Fitting a nanobody to a metal-sulfur cluster biosynthetic enzyme

How can one binder satisfy a surface that mixes oily side chains, charged groups and loop backbone? Burying the first is favourable, but covering the others costs them their water unless new partners are supplied. This problem arises on the helices and loops of a metal-sulfur cluster biosynthetic enzyme from Pseudonocardiaceae, whose sequence here may be a single domain. Every structure and binding effect below is computed, not measured.

Target: MELTERVREALNTIIDPCSVVAGAPVGLVDLGLVRQLTVTPAPDGAAVLVRIGVTEPACLMGASFVVRAKEVLDAIPEISTVDVGLDHAADWTPDDIAPAYQLRLAEVRSTRGPTTDRKT

Starting nanobody: QVQLVESGGGLVQAGGSLRLACIASGRTSDLKDMAWFRQAPGKEREFVAAISLIVGTTYYGESVKGRFTISRDNAKNTVYLQMNRLKPEDTAVYFCAASKGVLVEPEMPIFWEFWGQGTQVTVSS

Predicted structure:
């Protein structure tokens, strides 16, 4: 697996709290919150730059995402430097959510059914 | 798919110490975070401590910081809570929790996927 893919997989283990409340936990990558990712090879190991967004301009969880992102990337031995910060553009929309996650969310909700009765 | 079993609870005099253990079993290879919570009668579950199973970073509730230590033994799928200088207000049922995700709000019980049954800690004056 290429290092960029391993970085994305690691970042995607960081779970958005709001998605847990909605009953369909999602990682930062699938939520579209990894706004910039640059992996630059170097002789001493790769340099990784990550910029993390938020789903709402007033969201205060961004700093916590940055802290946990640095932790998971620091555990990857091929990485020599890690620069994780917030993306200040505040331009995330629901369209940034990965299509595969939107499909899985719809499937989870259809198998659980709504709270109202169904007659078939 | 993951079971958590706590042990080490009991009755202890104020100022004393106890060590709790939580053993995870089942499909544990993808666990990322583990924690201790406690609940006194008539109160909501209170965050005690959490630990990253990836890097070992620890987090503590303010009421226990400096007195309690969380640690891990990944080879045994076990986390420990060393509780020193116990006070009567530490009396509670202590619950182990675990998550397959990396949590950004570890102090909130709603985000933890797996829970043990709890072990009683009673601190007498």
């Amino acid at each position: 697996m290429e290092l960029t893919e391993r970085v994305r997989e690691a970042l995607n283990t960081i779970i958005d709290p709001c998605s847990v409340v909605a009953g369909a936990p999602v990682g930062l990558v699938d939520l579209g919150l990894v706004r910039q990712l640059t992996v630059t090879p170097a002789p001493d190991g790769a340099a990784v730059l990550v910029r993390i967004g938020v789903t709402e301009p007033a969201c205060l969880m961004g700093a916590s995402f940055v802290v946990r992102a640095k932790e998971v990337l620091d555990a990857i031995p091929e990485i020599s430097t890690v620069d994780v910060g917030l993306d200040h553009a505040a331009d995330w929309t629901p369209d940034d959510i990965a299509p595969a996650y939107q499909l899985r969310l719809a499937e989870v909700r259809s198998t659980r059914g709504p709270t109202t009765d169904r007659k078939t | 798919q993951v079971q958590l079993v706590e042990s080490g609870g009991g009755l202890v005099q104020a100022g004393g110490s106890l060590r709790l253990a939580c053993i995870a079993s089942g499909r544990t290879s993808d666990l990322k975070d583990m924690a201790w919570f406690r609940q006194a009668p008539g109160k909501e579950r209170e965050f005690v401590a959490a630990i990253s199973l990836i890097v070992g970073t620890t987090y503590y509730g303010e009421s226990v910081k400096g007195r309690f230590t969380i640690s891990r033994d990944n080879a045994k799928n076990t986390v420990y809570l060393q509780m020193n200088r116990l006070k009567p207000e530490d009396t509670a049922v202590y619950f182990c929790a675990a998550s397959k995700g990396v949590l950004v709000e570890p102090e909130m019980p709603i985000f933890w996927e797996f829970w043990g049954q709890g072990t009683q800690v009673t601190v007498s004056s």

Numbering is sequential along each chain rather than by an antibody scheme. At the start, the binder's CDR1 loop meets target Thr13 and Arg68, and CDR2 meets target Glu71. CDR3 pairs its backbone with target Thr13 and Ile15 and covers a hydrophobic patch around target Pro17. Each mutant is built on, and compared with, the best design so far.

1. Is any binding penalty predicted from p.Val55Leu in CDR2? Yes, a large one. Binder Val55 rests against target Glu71, whereas the mutant cannot be placed reliably on the target. No contacts are available to explain why one extra carbon matters so much, and the starting design stays.

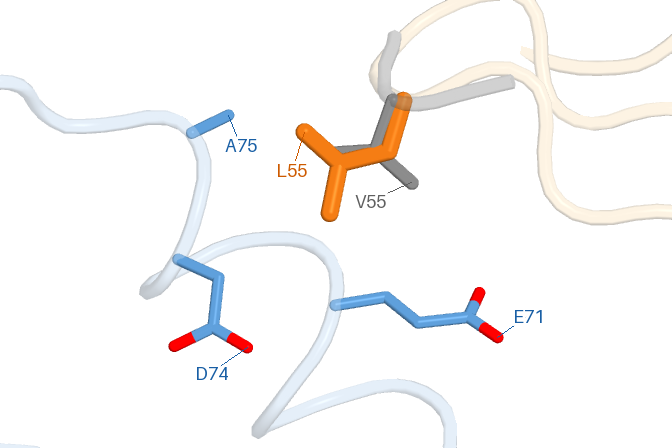
Binder p.Val55Leu near target Glu71, Asp74 and Ala75, with the old side chain gray, the new one orange and target residues blue. Only one of the repeated predictions is pictured each time, with dashes for its possible hydrogen bonds; the discussion ignores those that don't recur across predictions.

2. Is the CDR3 mutant p.Val104Glu expected to be a better binder? No, a far poorer one. Binder Val104 sits among target Pro17, Met61, Ser64 and Phe65, and glutamate leaves no dependable binding mode. Burying a carboxylate in such greasy surroundings probably costs too much water of hydration. Valine stays.

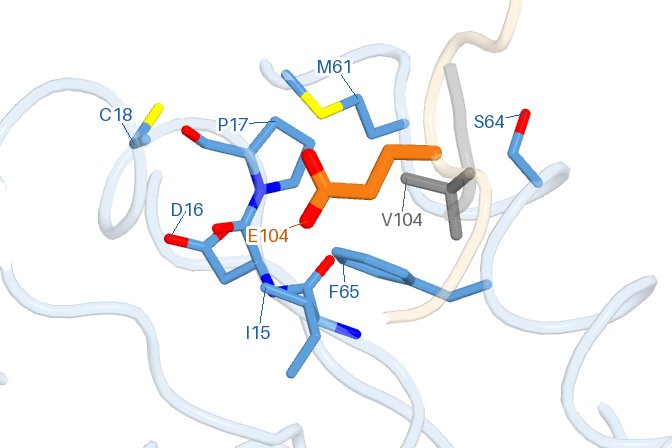
Binder p.Val104Glu, laid onto the earlier design's pose, near target Pro17, Met61, Ser64 and Phe65.

3. How do p.Tyr59Trp and p.Gly101Trp together affect the computed favourability of binding? It goes up. In CDR2, binder residue 59 trades a hydrogen bond to target Glu71 for contact with target Arg68. In CDR3, Gly101 only grazes target Thr13 and Ile15, but Trp101 lies against both and reaches Pro25, Val26 and Gly27. The broad ring plausibly buries loop surface that glycine leaves open, though neither mutation is isolated. Both are carried forward.

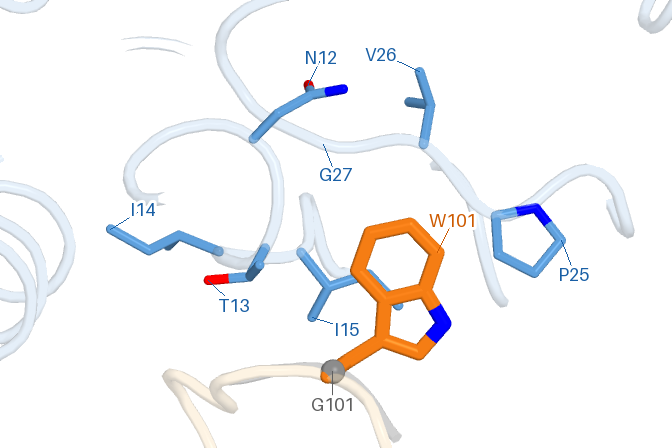
Binder p.Gly101Trp with target Thr13, Ile15, Pro25, Val26 and Gly27.

4. Is p.Val55Leu, on this background, worth synthesizing for tighter binding? Likely so, since predicted binding improves. Where valine touches only target Glu71, binder Leu55 also reaches Asp74 and Ala75 and makes a backbone hydrogen bond to Glu71. Binder Ser52 gains a hydrogen bond to that glutamate, and Ile54 settles against it. The contrast with mutant 1 suggests that leucine's reach helps only in the context the tryptophans provide. Leu55 is kept.

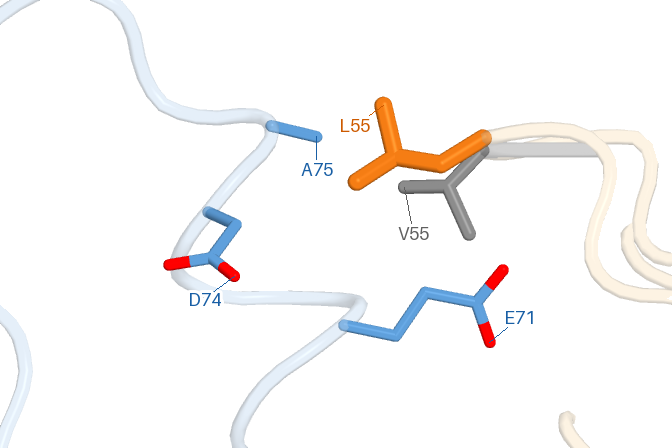
Binder p.Val55Leu with target Glu71, Asp74 and Ala75.

5. True or false: p.Ser52Asn with p.Val104Tyr strengthens predicted binding. False; it becomes much weaker. Binder Ser52 bonds to target Glu71 and Val104 nestles against target Pro17, Ser64 and Phe65, but the mutant has no trustworthy placement. Either larger side chain could crowd its site, and neither is kept.

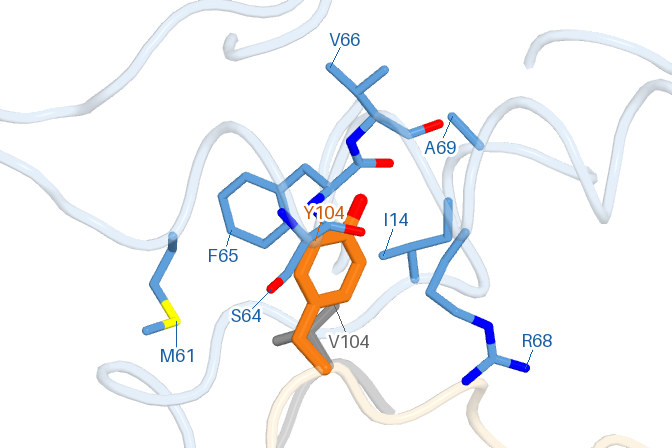
Binder p.Val104Tyr, laid onto the earlier design's pose, near target Met61, Ser64, Phe65 and Arg68.

6. Do p.Ser52Leu and p.Val102Ile carry a modelled binding penalty? Yes, a heavy one. Binder Ile102 retains valine's backbone bonds to target Thr13 and Ile15 and its contact with Thr13, Ile14, Arg68 and Val72. Leu52, lacking a hydroxyl, merely brushes target Glu71. Binder Asp33 loses its salt bridge to target Arg68, and Ile54 leaves target Glu71 and Val72. The missing polar links may explain the decline, and the pair is dropped.

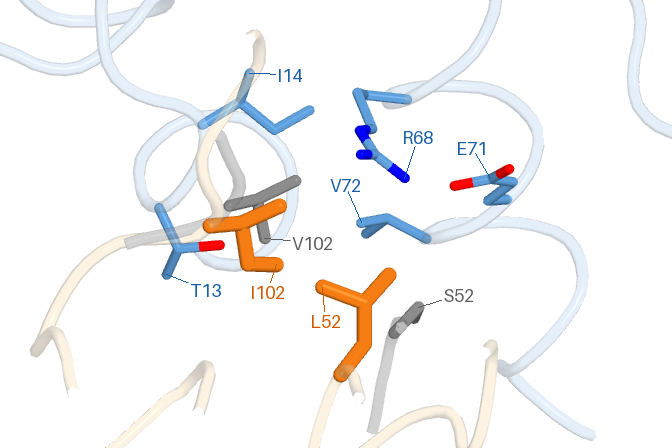
Binder p.Val102Ile and p.Ser52Leu with target Thr13, Ile14, Arg68, Glu71 and Val72.

7. Do the predictions make p.Val104Pro with p.Phe111Leu, both in CDR3, the better binder? Yes. Binder Pro104 keeps valine's contacts with target Pro17, Ser64 and Phe65, adds Ile15 and forms a backbone hydrogen bond to Ser64. Binder Glu105 also bonds to Ser64, while Leu111 covers target Pro17 and Val20 as phenylalanine does. Binder Ile54 loses target Val72, and Leu55 its backbone bond to target Glu71. Compact, nonpolar proline may fit the patch while stiffening the loop, but the credit belongs to the pair, which is carried forward.

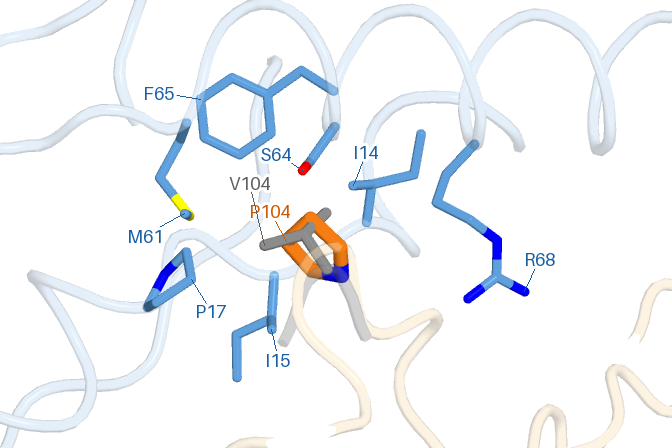
Binder p.Val104Pro with target Ile15, Pro17, Ser64 and Phe65.

8. What happens to the predicted favourability of binding with p.Gly56Val and p.Thr57Leu in CDR2? It falls sharply. Binder Gly56 skims target Glu71, while Val56 finds no lasting partner. Thr57 hydrogen-bonds to Glu71, which Leu57 can only lean on. Binder Ser52 loses its bond too, and Leu55 leaves target Asp74 and Ala75. The carboxylate seems to be left short of donors, and both mutations are discarded.

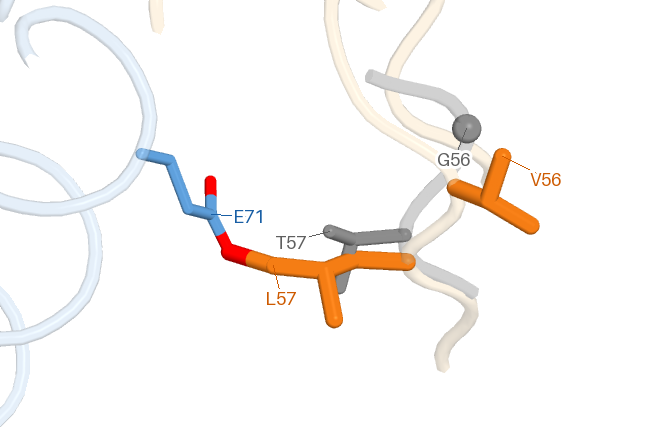
Binder p.Thr57Leu and p.Gly56Val beside target Glu71.

9. Would p.Ser52Lys with p.Gly56Tyr be worth making for higher affinity? No, it is expected to bind far worse. Binder Lys52 replaces serine's hydrogen bond to target Glu71 with a salt bridge, but Tyr56 makes no stable contact. The binder's Asp33 link to target Arg68, Thr57 bond to Glu71 and Leu55 contact with Asp74 all disappear. An attractive charge pair apparently cannot repay the disturbance around it, so neither mutation stays.

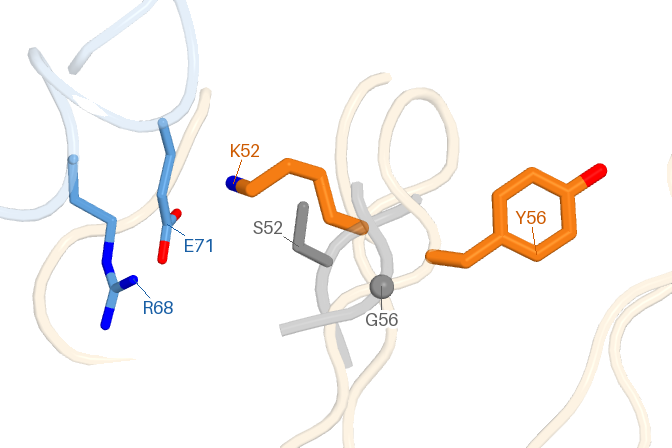
Binder p.Ser52Lys and p.Gly56Tyr with target Arg68 and Glu71.

10. True or false: p.Val102Trp strengthens binding in the model. False; it weakens greatly. Binder Trp102 keeps valine's backbone bonds and neighbours, while Leu55 gains target Val72 and Ile110 gains target Val21. However, binder Ser52 lets go of target Glu71, and Leu55 of Asp74 and Ala75. The bulky ring probably shifts the binder and unseats CDR2. Valine remains.

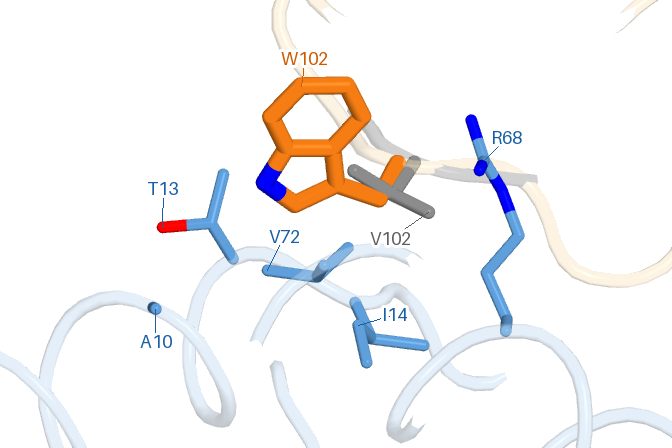
Binder p.Val102Trp with target Thr13, Ile14, Arg68 and Val72.

11. Any predicted penalty from p.Gly56Asn with p.Trp59Tyr? Yes, a severe one. Binder Tyr59 stays against target Arg68 and adds a hydrogen bond to Glu71, but Ser52 and Thr57 lose theirs, and Leu55 leaves target Asp74. Asn56 has no consistent partner. As in mutants 8 and 9, the loop may need glycine's backbone freedom, though that change is never made alone. The pair is set aside.

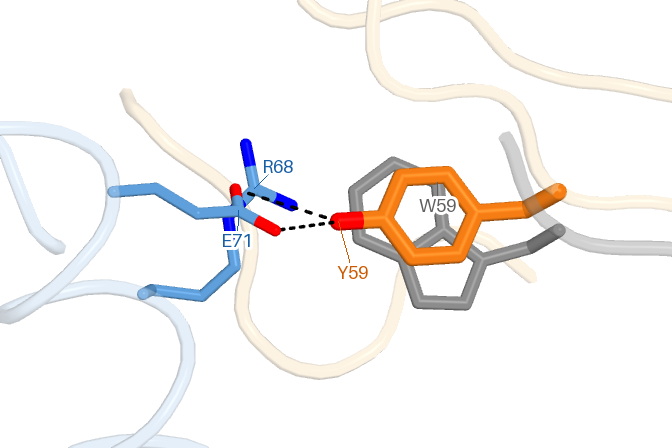
Binder p.Trp59Tyr with target Arg68 and Glu71.

12. Is p.Pro104Ser with p.Leu111Asn computed to outdo the best design so far? No, it binds far more poorly. Binder Pro104 and Leu111 cover the target patch around Pro17, Val20 and Phe65, and their replacement leaves the binding mode uncertain. Polar side chains presumably gain little by burying this oily surface. Proline and leucine stay.

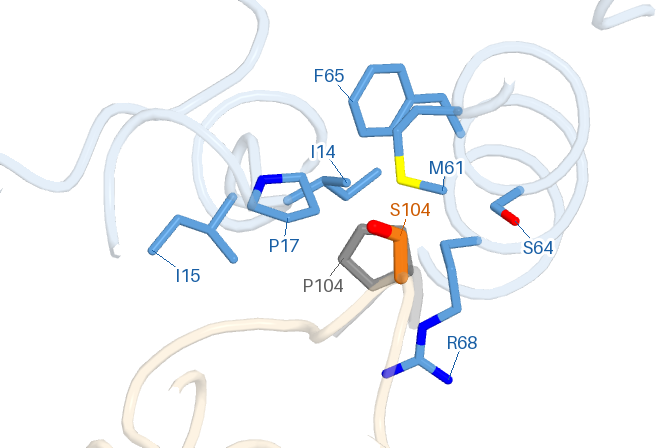
Binder p.Pro104Ser near target Ile15, Pro17, Ser64 and Phe65.

13. How does p.Ile54Glu in CDR2 affect the modelled favourability of binding? It goes down. Binder Ile54 lies against target Glu71, whereas Glu54 touches Ala75 instead. Binder Ser52 loses its bond to Glu71, and Leu55 its contact with target Asp74. Repulsion from these acidic target residues is a reasonable inference, and isoleucine is retained.

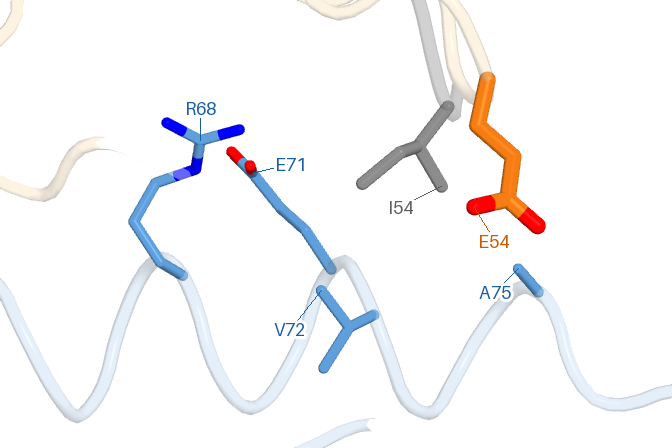
Binder p.Ile54Glu with target Arg68, Glu71, Val72 and Ala75.

14. Is p.Lys32Asn in CDR1 worth synthesizing for a tighter complex? Probably not; predicted binding is about unchanged. Binder Lys32 rests on target Thr13, which the shorter asparagine scarcely reaches. That contact seems to contribute little, and lysine stays.

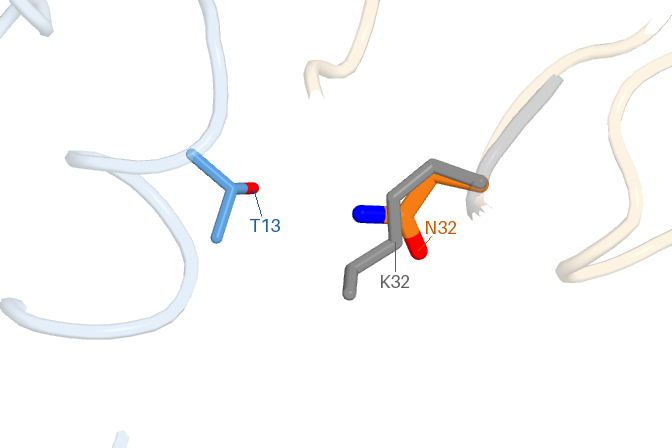
Binder p.Lys32Asn beside target Thr13.

15. True or false: p.Leu55His with p.Val102Tyr improves predicted binding. False; it drops steeply. Binder His55 keeps target Glu71 but gives up leucine's reach to Asp74 and Ala75. Tyr102 preserves valine's contacts, though mutant 10 suggests that a ring here can do harm regardless. Either mutation could be responsible, and neither is kept.

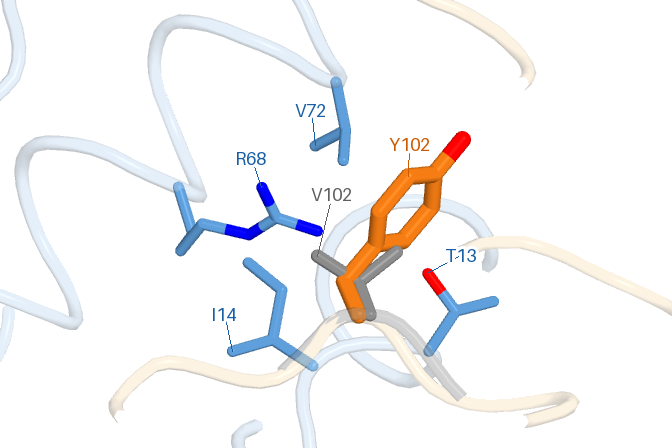
Binder p.Val102Tyr with target Thr13, Ile14, Arg68 and Val72.

16. Is a binding penalty expected from p.Ser52Ala with p.Leu103Asp? Yes, a large one. Binder Ala52 cannot make serine's hydrogen bond and only grazes target Arg68 and Glu71. In CDR3, Asp103 keeps leucine's backbone bond to Arg68 but forms no salt bridge with it. A lost donor and an unrewarded charge may both contribute, so the best design so far stands.

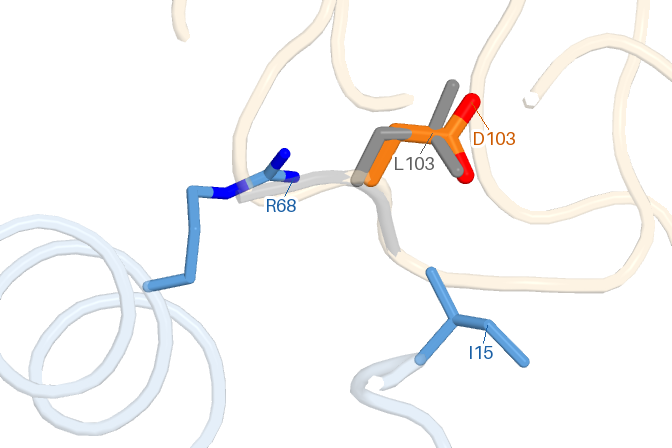
Binder p.Leu103Asp with target Ile15 and Arg68.

17. Is p.Leu103Phe with p.Pro104Gln predicted to be the better binder? No, it is much poorer. Binder Phe103 keeps the backbone bond to target Arg68 and gains contact with Ile15. Gln104 bonds to the target's Ile15 backbone and still touches Ser64 and Phe65, but loses Pro17 and proline's bond to Ser64. Binder Glu105 also releases Ser64, and Leu55 leaves target Asp74. A long polar chain likely suits this patch badly, although it is not isolated here. Both mutations are dropped.

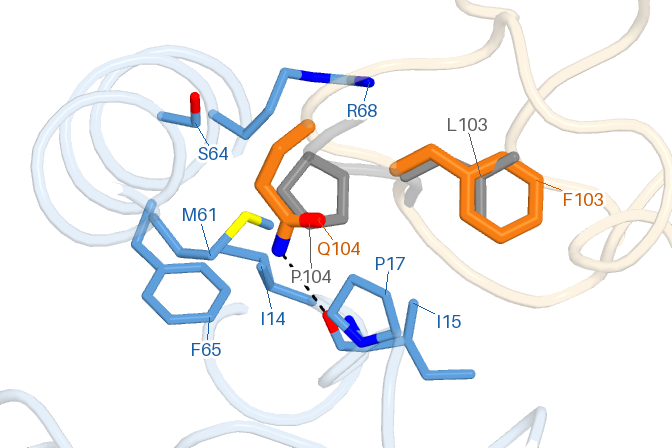
Binder p.Pro104Gln and p.Leu103Phe with target Ile15, Pro17, Ser64, Phe65 and Arg68.

The best design overall is mutant 7, carrying p.Val55Leu, p.Tyr59Trp, p.Gly101Trp, p.Val104Pro and p.Phe111Leu. It is predicted to bind far better than the start, with a confidently modelled interface.

Final nanobody: QVQLVESGGGLVQAGGSLRLACIASGRTSDLKDMAWFRQAPGKEREFVAAISLILGTTWYGESVKGRFTISRDNAKNTVYLQMNRLKPEDTAVYFCAASKWVLPEPEMPILWEFWGQGTQVTVSS

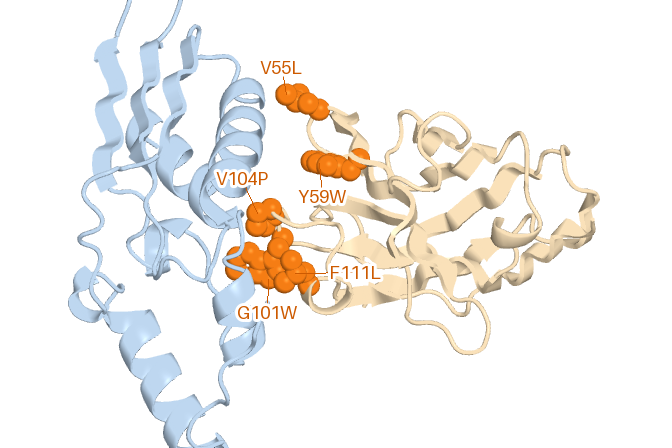
The whole final complex, with the target pale blue, the binder pale orange and side chains that differ from the start as orange spheres.

What does this target want? In the binder's CDR3, the predictions favor a broad aromatic at 101 against the target's loops, valine at 102 where the backbones pair, a compact nonpolar residue at 104 and a hydrophobic one at 111 around target Pro17. In CDR2, they favor small hydroxyl donors at 52 and 57 for target Glu71, glycine at 56, and aliphatic chains at 54 and 55, with Leu55 helping only alongside the tryptophans. Target Arg68 is served by binder Asp33, Trp59 and the backbone of residue 103. The predictions argue against rings at 102, charged, polar or bulky residues at 104, an acid at 54, and new contacts gained at the expense of those around target Glu71. Much of this rests on paired mutations, so the preferences at 52, 56 and 57 in particular remain inferences.